# Shaping a minibinder against an HxlR-type helix-turn-helix protein

The starting design is a 94-residue, three-helix minibinder, and its target is an HTH hxlR-type domain-containing protein from the Terrabacteria group. All structures and outcomes here are computed, with each change judged from a predicted interface rather than measured.

Target sequence: MVIIYILSEGTLRFSEIRRRLPHITEANLTKDLRMLERYGVIHREVYPAVPPKVEYSLTEMGKDVLPILNSINNWAKNRGCCKSRIRIATSSTS

Starting binder: SDEDLSFEELLEEVYEIAEEIKEVVREIERRIGDRPPPPYGAYRFALLMVEYLEEVLEIIREDGDEEESRELLREIRRFLRRMLRRVRRILEEV

Folding the sequences together gives this model.
């Protein structure tokens, strides 16, 4: 869920996503991105370069989730809640 | 407050829709069995969303200001009703 919210800002590279999830391992982020791509939630674009440039963006299905994620996040903020477990799930994907 | 539902009644209704989604997904999985999943991986994503939203519902129950939480519950209900229609359509195709 957190990855979907992060990609609401636009197309991002792997390092840009990881920077917003400081507690996630590279291996777990890779697994989550691959899962979301397989489920049609995100799109992975590879540009020819050395090294290859890889970018991630939301698909139309991924964008369909954003309104509820935004509502949950705003609800948590408006309450002054510091509990991170509902602000788009934890930084750990488990 | 809501016109016709108490906070607890609304919360219970949202949990019931979440349970219905899980039942439909279990039936999809049963019909697929060991076959490769269809290109519509959305039914597995529906399960992921339900699990996430159930965590949100637990926090609302424990910590919720009923006034602010009612609006979020209505939004979750609307989202889950859309998801239920989506997985029922997938079930018709498998």

The binder presents helices 2 and 3. On helix 2, F45 nestles among the target's M1, I4, Y39, V41, M61 and V65, while Y52 lies against target M1, L69, I72, I88 and A89. On helix 3, L72, I76 and F79 follow the target helix bearing V65, I68, I72 and W75. Salt bridges link binder E62, D63 and R86 to target R85, R79 and D64, respectively.

Each mutant is built on, and compared with, the baseline, meaning the best design so far.

## 1. L53V+G64R+S69F+F79M

Following L53V+G64R+S69F+F79M, the complex is predicted to be far less stable. Binder F69 rests against target W75 and R79 but cannot make the serine's hydrogen bond to W75. M79 keeps target I68 and lets go of V65, V53 withdraws from an already faint contact, and R64 finds no partner. The lost hydrogen bond and thinner packing may both contribute.

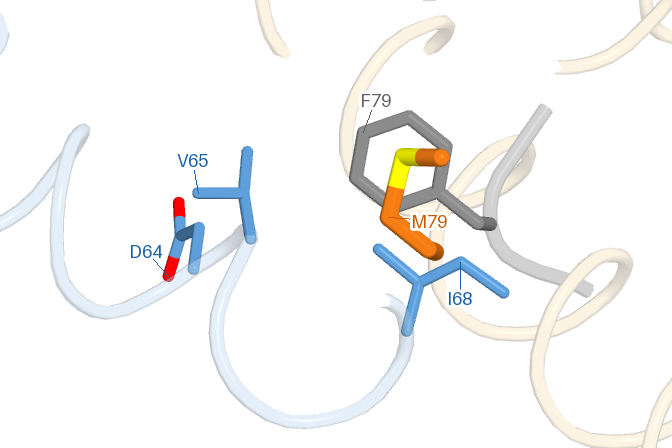
F79M beside target D64, V65 and I68, with the old side chain gray, the new one orange and target residues blue. Only one of the repeated predictions is pictured each time, with dashes for its possible hydrogen bonds; some don't hold up in repeat predictions, and the text doesn't count them.

## 2. A42V+Y52F+I59N

The A42V+Y52F+I59N mutant's affinity is estimated to be close to the baseline's. Binder V42 makes fuller contact with target M61. Without a hydroxyl, F52 loses the hydrogen bond to the backbone of target I86, and it also leaves I88 and A89. N59 retains only target W75. Gains and losses may cancel, and the baseline stays.

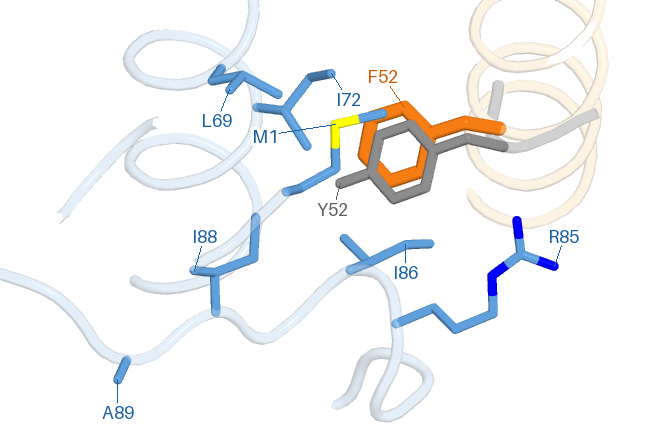
Y52F among target M1, L69, I72, I86, I88 and A89.

## 3. I17L+I28A+A42Q+L48M

According to the prediction, I17L+I28A+A42Q+L48M makes the binder better at holding the target. Binder Q42 reaches target M61, which alanine only grazed, M48 keeps the leucine's contact with target M1, and I59 picks up target C82. The helix 1 swaps, at 17 and 28, lie off the interface. These modest changes don't single out a cause, and all four swaps enter the baseline.

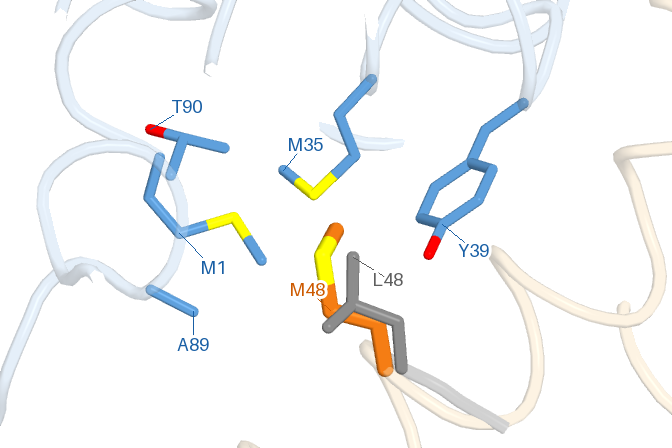
L48M near target M1, M35, Y39, A89 and T90.

## 4. R35V+M49Y+R86E

With R35V+M49Y+R86E, the modelled complex is less stable. Binder V35 replaces a like-charge approach to target R38 with a packing contact, and Y49 meets target M1 and V65 just as methionine did. The likelier culprit is R86E, which gives up contact with target M61 and the salt bridge to D64, an acid that a glutamate would tend to repel.

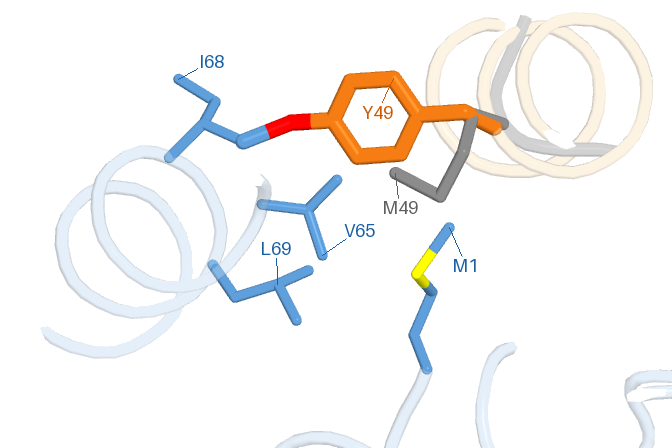
M49Y beside target M1, V65, I68 and L69.

## 5. R44E+Y52D+F79Y

For R44E+Y52D+F79Y, estimated affinity is higher than the baseline's. Binder E44 stays against target Y39 and adds a salt bridge to R38. D52 trades the tyrosine's contacts with target M1 and I86 for a salt bridge to R87 and a hydrogen bond to the I88 backbone. Neighbouring E51 now pairs with target R87 too, and Y79 extends the phenylalanine's reach to target D64.

Matching acids to the target's arginines plausibly drives the gain, though no swap is isolated. All three carry forward.

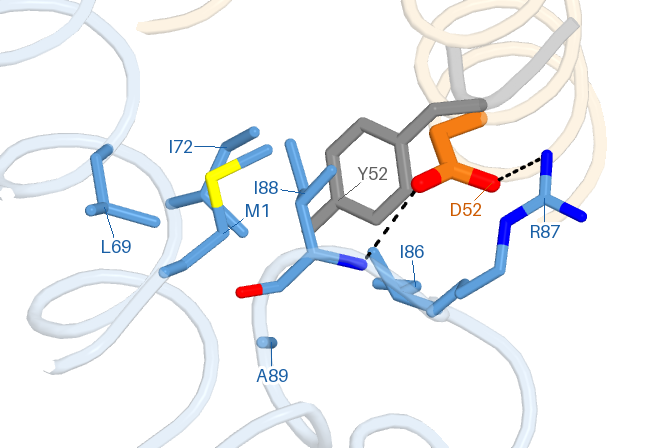
Y52D with target M1, L69, I72, I86, R87 and I88.

## 6. Q42G+D52Y+D63S+E93A

The prediction has Q42G+D52Y+D63S+E93A holding the target less well. Binder Y52 returns to the hydrophobic patch of target M1, L69 and I72, and both it and E51 are left without a bridge to R87. S63 touches target W75 but forfeits the aspartate's bridge to R79, G42 drops target M61, and position 93 stays out of contact. The added packing apparently cannot repay the lost charge pairs.

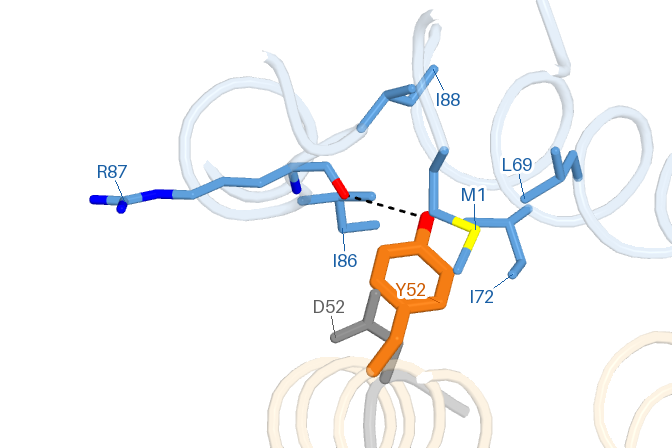
D52Y amid target M1, L69, I72, R87 and I88.

## 7. I59N+I60V

Following I59N+I60V, the complex is computed to be more stable. Both binder positions keep target W75. N59 sheds the isoleucine's contacts with target C82, R85 and I86 but hydrogen-bonds to S84, a sensible match for a polar loop. Further along, M48 gains a backbone hydrogen bond with target R87 and F45 reaches I88, while D52 releases I88.

The target's loop seems to settle differently along helix 2. I59N brought no net gain in mutant 2, so its value probably depends on context. Both swaps join the baseline.

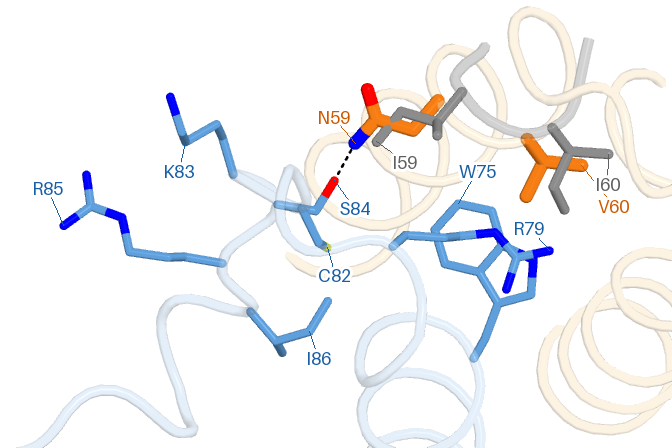
I59N and I60V near target W75, C82, S84, R85 and I86.

## 8. D52Y+S69N

The D52Y+S69N mutant's estimated affinity falls below the baseline's. Binder N69 preserves the hydrogen bond to target W75, which points suspicion at position 52. There tyrosine touches only target I72, abandoning the aspartate's salt bridge and backbone hydrogen bond to R87. Binder M48 also loses its grip on target R87 and I88.

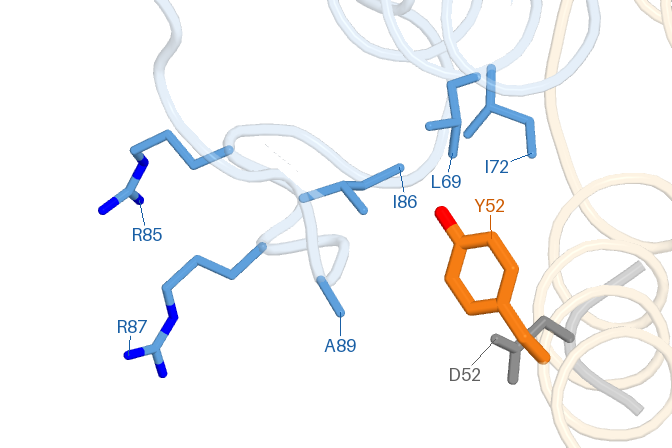
D52Y shown with target L69, I72, R85, I86 and R87.

## 9. D52Y+L53M+N59R

According to the prediction, D52Y+L53M+N59R weakens the binder's hold. Binder M53 fits more closely against target I68 and I72 than leucine did, and Y52 lies along target I72, R85 and I86. But target R87 loses binder residues 48, 51 and 52, while R59 exchanges the hydrogen bond to target S84 for a position near the like-charged R85. Those polar losses probably dominate.

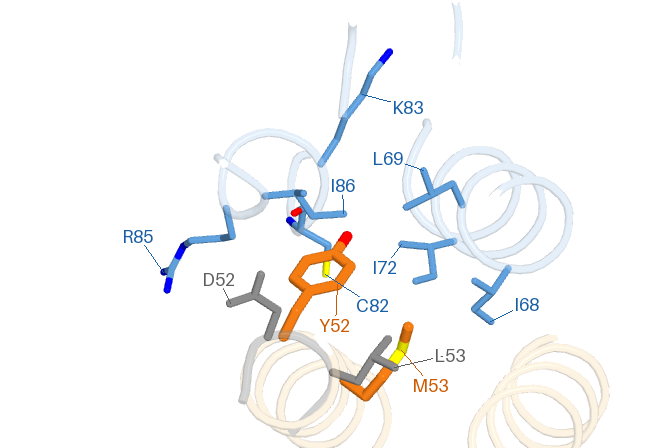
D52Y and L53M beside target I68, I72, R85 and I86.

## 10. F45V+V60L

After F45V+V60L, the predicted complex is less stable. Binder V45 still touches target Y39, M61 and I88 but falls short of V41, and M48 slips off target I88. L60 meets target W75 as valine did. The simplest reading is that a small branched side chain underfills the hollow occupied by the phenyl ring.

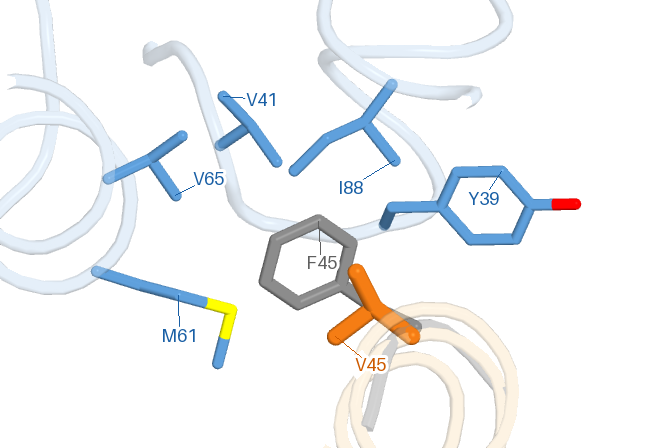
F45V among target Y39, V41, M61, V65 and I88.

## 11. M48F+L72I

Affinity for M48F+L72I is estimated to be lower than the baseline's. Binder F48 keeps target R87 and I88 and adds M1, but loses Y39 and the backbone hydrogen bond with R87. N59's bond to target S84 goes too, although D52 gains one to the I88 backbone. Since binder I72 keeps the leucine's partners, the rigid ring at 48 may be displacing the target's loop.

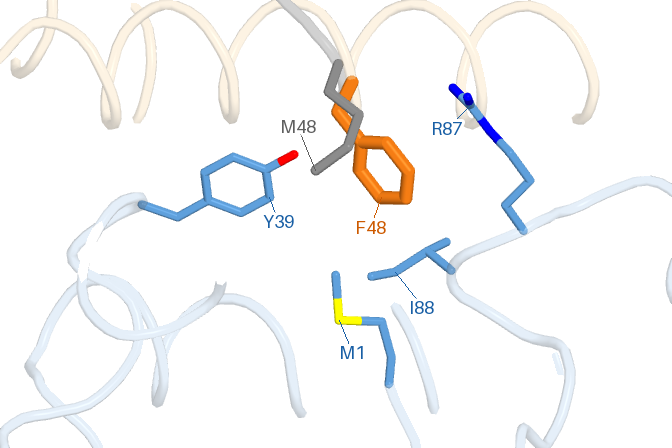
M48F with target M1, Y39, R87 and I88.

## 12. E44K+M48Y+V56T

The prediction makes E44K+M48Y+V56T much worse at holding the target. Binder K44 still leans on target Y39, but the hydrogen bond to it is gone, as is the salt bridge to R38, whose charge lysine shares. Y48 merely brushes target I88, and the more polar T56 loosens from target I72 and S84. With E51 also parted from target R87, helix 2 appears to suffer along much of its length.

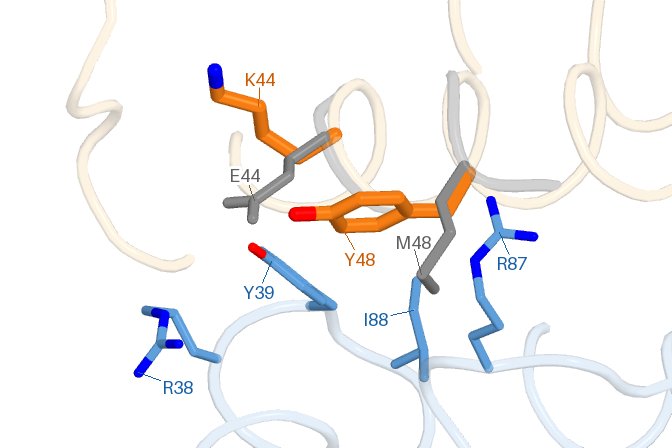
M48Y and E44K near target R38, Y39, R87 and I88.

## 13. S69N+Y79T

Following S69N+Y79T, the modelled complex is far less stable. Binder N69 hydrogen-bonds to both target W75 and R79, so it shows no obvious local defect. T79 touches target I68 but no longer covers D64 and V65, and the hydrogen bonds from M48 and N59 to the target's loop disappear. Removing the large ring probably takes away a support for helix 3.

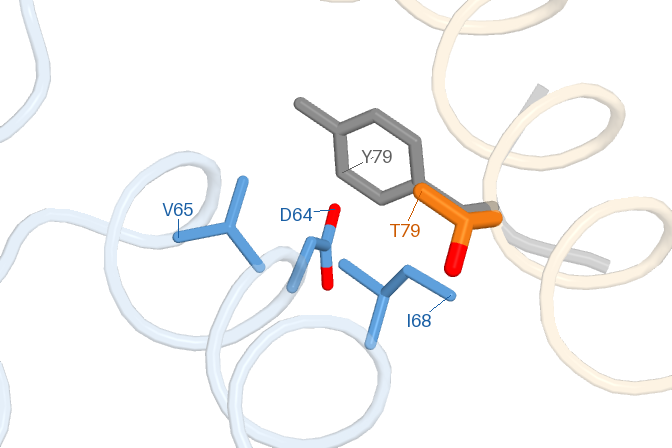
Y79T beside target D64, V65 and I68.

## 14. E44Q+E51K+L53Q+R82Q

The E44Q+E51K+L53Q+R82Q mutant is estimated to have lower affinity than the baseline. Binder Q44 loses the bridge to target R38 and scarcely meets Y39, K51 leaves target R87, and Q82 gives up the arginine's bridge to target D64. Position 53 remains marginal. Glutamine resembles glutamate in shape, so the change at 44 suggests that charge matters, though the blame cannot be divided.

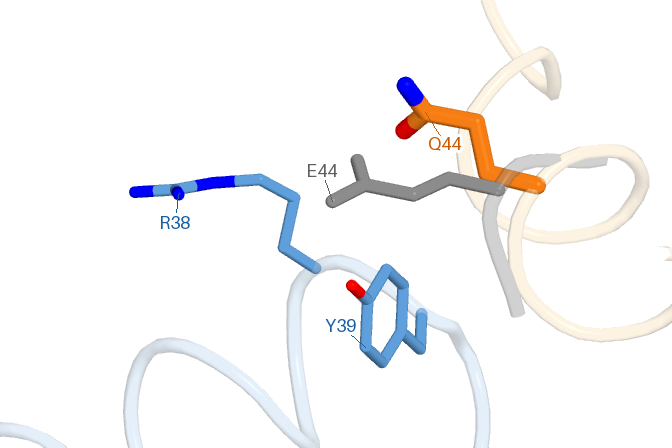
E44Q next to target R38 and Y39.

## 15. P37L+D52Y+V60I+E93A

According to the prediction, P37L+D52Y+V60I+E93A leaves the binder with a poorer hold. Binder positions 37 and 93 are off the interface before and after, and I60 keeps target W75. Y52 settles against target I72 and I88, and once again both it and M48 lose R87. The recurrence strengthens the case for aspartate at 52.

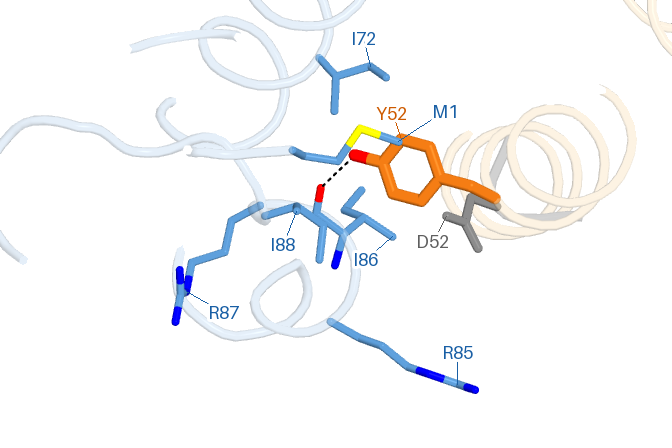
D52Y with target I72, I86, R87 and I88.

## 16. M48F+E68D+L72F

With M48F+E68D+L72F, the complex is expected to be less stable. Binder D68 maintains the bridge to target R79, and F72 keeps target S71, I72 and W75. As in mutant 11, F48 loses target Y39 and the backbone hydrogen bond with R87, and N59 lets go of target S84. The shared swap is the natural suspect, although binder position 72 changes in both mutants.

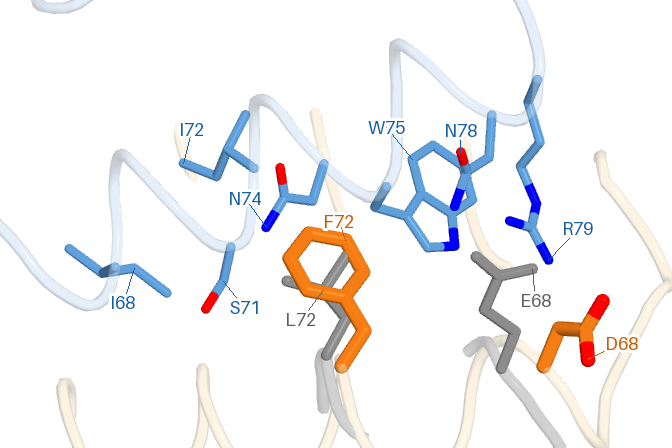
L72F and E68D near target S71, I72, W75 and R79.

## 17. E44K+D52E

Estimated affinity for E44K+D52E is below the baseline's. Binder K44 again forfeits the bridge to target R38 and the hydrogen bond to Y39. E52 still pairs with target R87, but lacks the aspartate's backbone hydrogen bond and close packing, and M48 and E51 both lose R87. Side-chain length may therefore matter at 52, though the charge reversal at 44 could explain the drop alone.

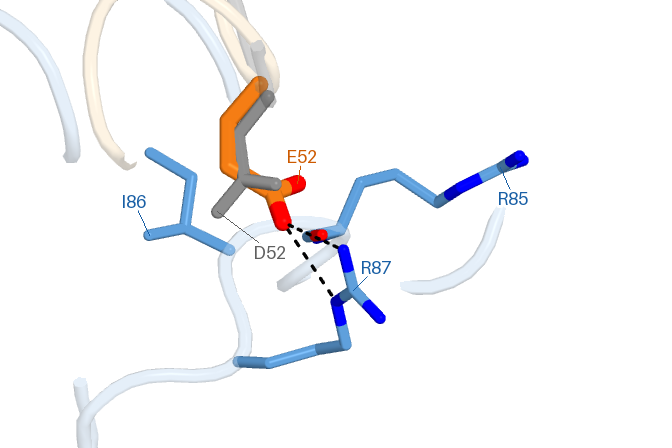
D52E beside target R85, I86 and R87.

## 18. F45Y+E55A+S69R+L72Y

By the prediction, F45Y+E55A+S69R+L72Y makes the binder far worse at holding the target. The mutant cannot be placed reliably, so its contacts are unknown. In the baseline, binder F45 and L72 occupy largely hydrophobic sites, S69 hydrogen-bonds to target W75, and E55 only skims target S84. Buried hydroxyls, or an arginine near target R79, could be responsible, but that is conjecture.

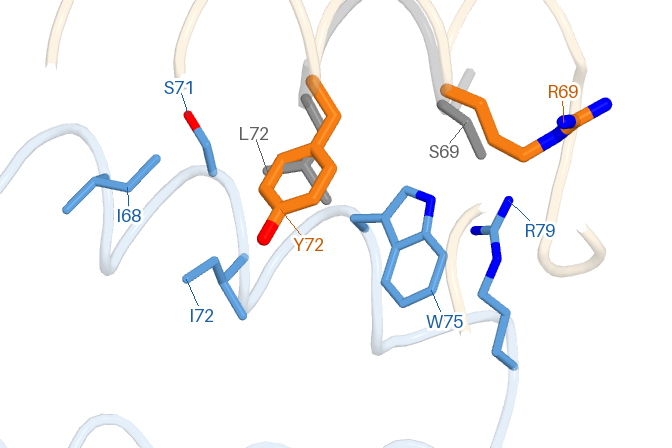
L72Y and S69R, laid onto the baseline's pose, with target I68, S71, I72, W75 and R79.

## The best design and what the target wants

The best design is mutant 7, which carries I17L+I28A+A42Q+R44E+L48M+Y52D+I59N+I60V+F79Y. It is predicted to bind far better than the starting design, with a confidently modelled interface.

Final binder: SDEDLSFEELLEEVYELAEEIKEVVREAERRIGDRPPPPYGQYEFALMMVEDLEEVLENVREDGDEEESRELLREIRRYLRRMLRRVRRILEEV

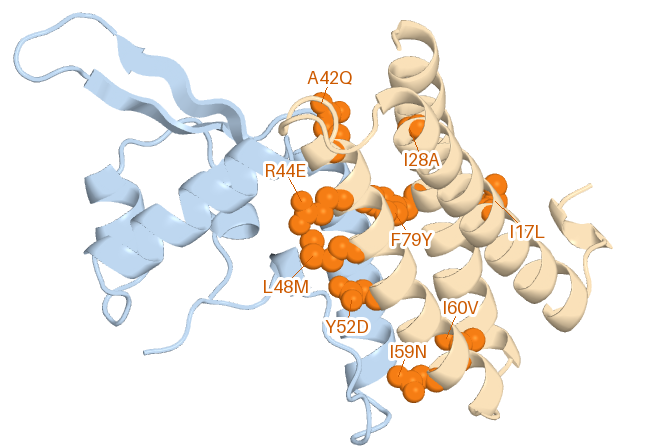
The final complex, with the target pale blue, the binder pale orange and side chains that differ from the start as orange spheres.

The predictions favor a hydrophobic centre ringed by matched charges, with the caution that every swap was tested alongside others. On the binder's helix 2, they favor glutamate at 44 for target R38 and Y39, and glutamate at 51 with a short aspartate at 52 for target R87. Flexible methionine at 48 and asparagine at 59 help secure the same target loop, at R87 and S84.

For the centre, they favor phenylalanine at binder 45 against target Y39, V41, M61 and I88, and tyrosine at 79 over target D64 and V65. Aliphatic residues at binder 56, 60, 72 and 76 cover target I68, I72 and W75, with serine at 69 hydrogen-bonding to W75. At the rim, the best model pairs binder acids at 63 and 68 with target R79, and arginines at 82 and 86 with target D64.

The predictions argue against positive charge at binder 44, 51 or 59, an acid at 86, aromatic rings at 48, and smaller side chains at 45 or 79. Once the acids engage target R87, they also consistently disfavor trading that polar network for a tyrosine's hydrophobic contacts at 52.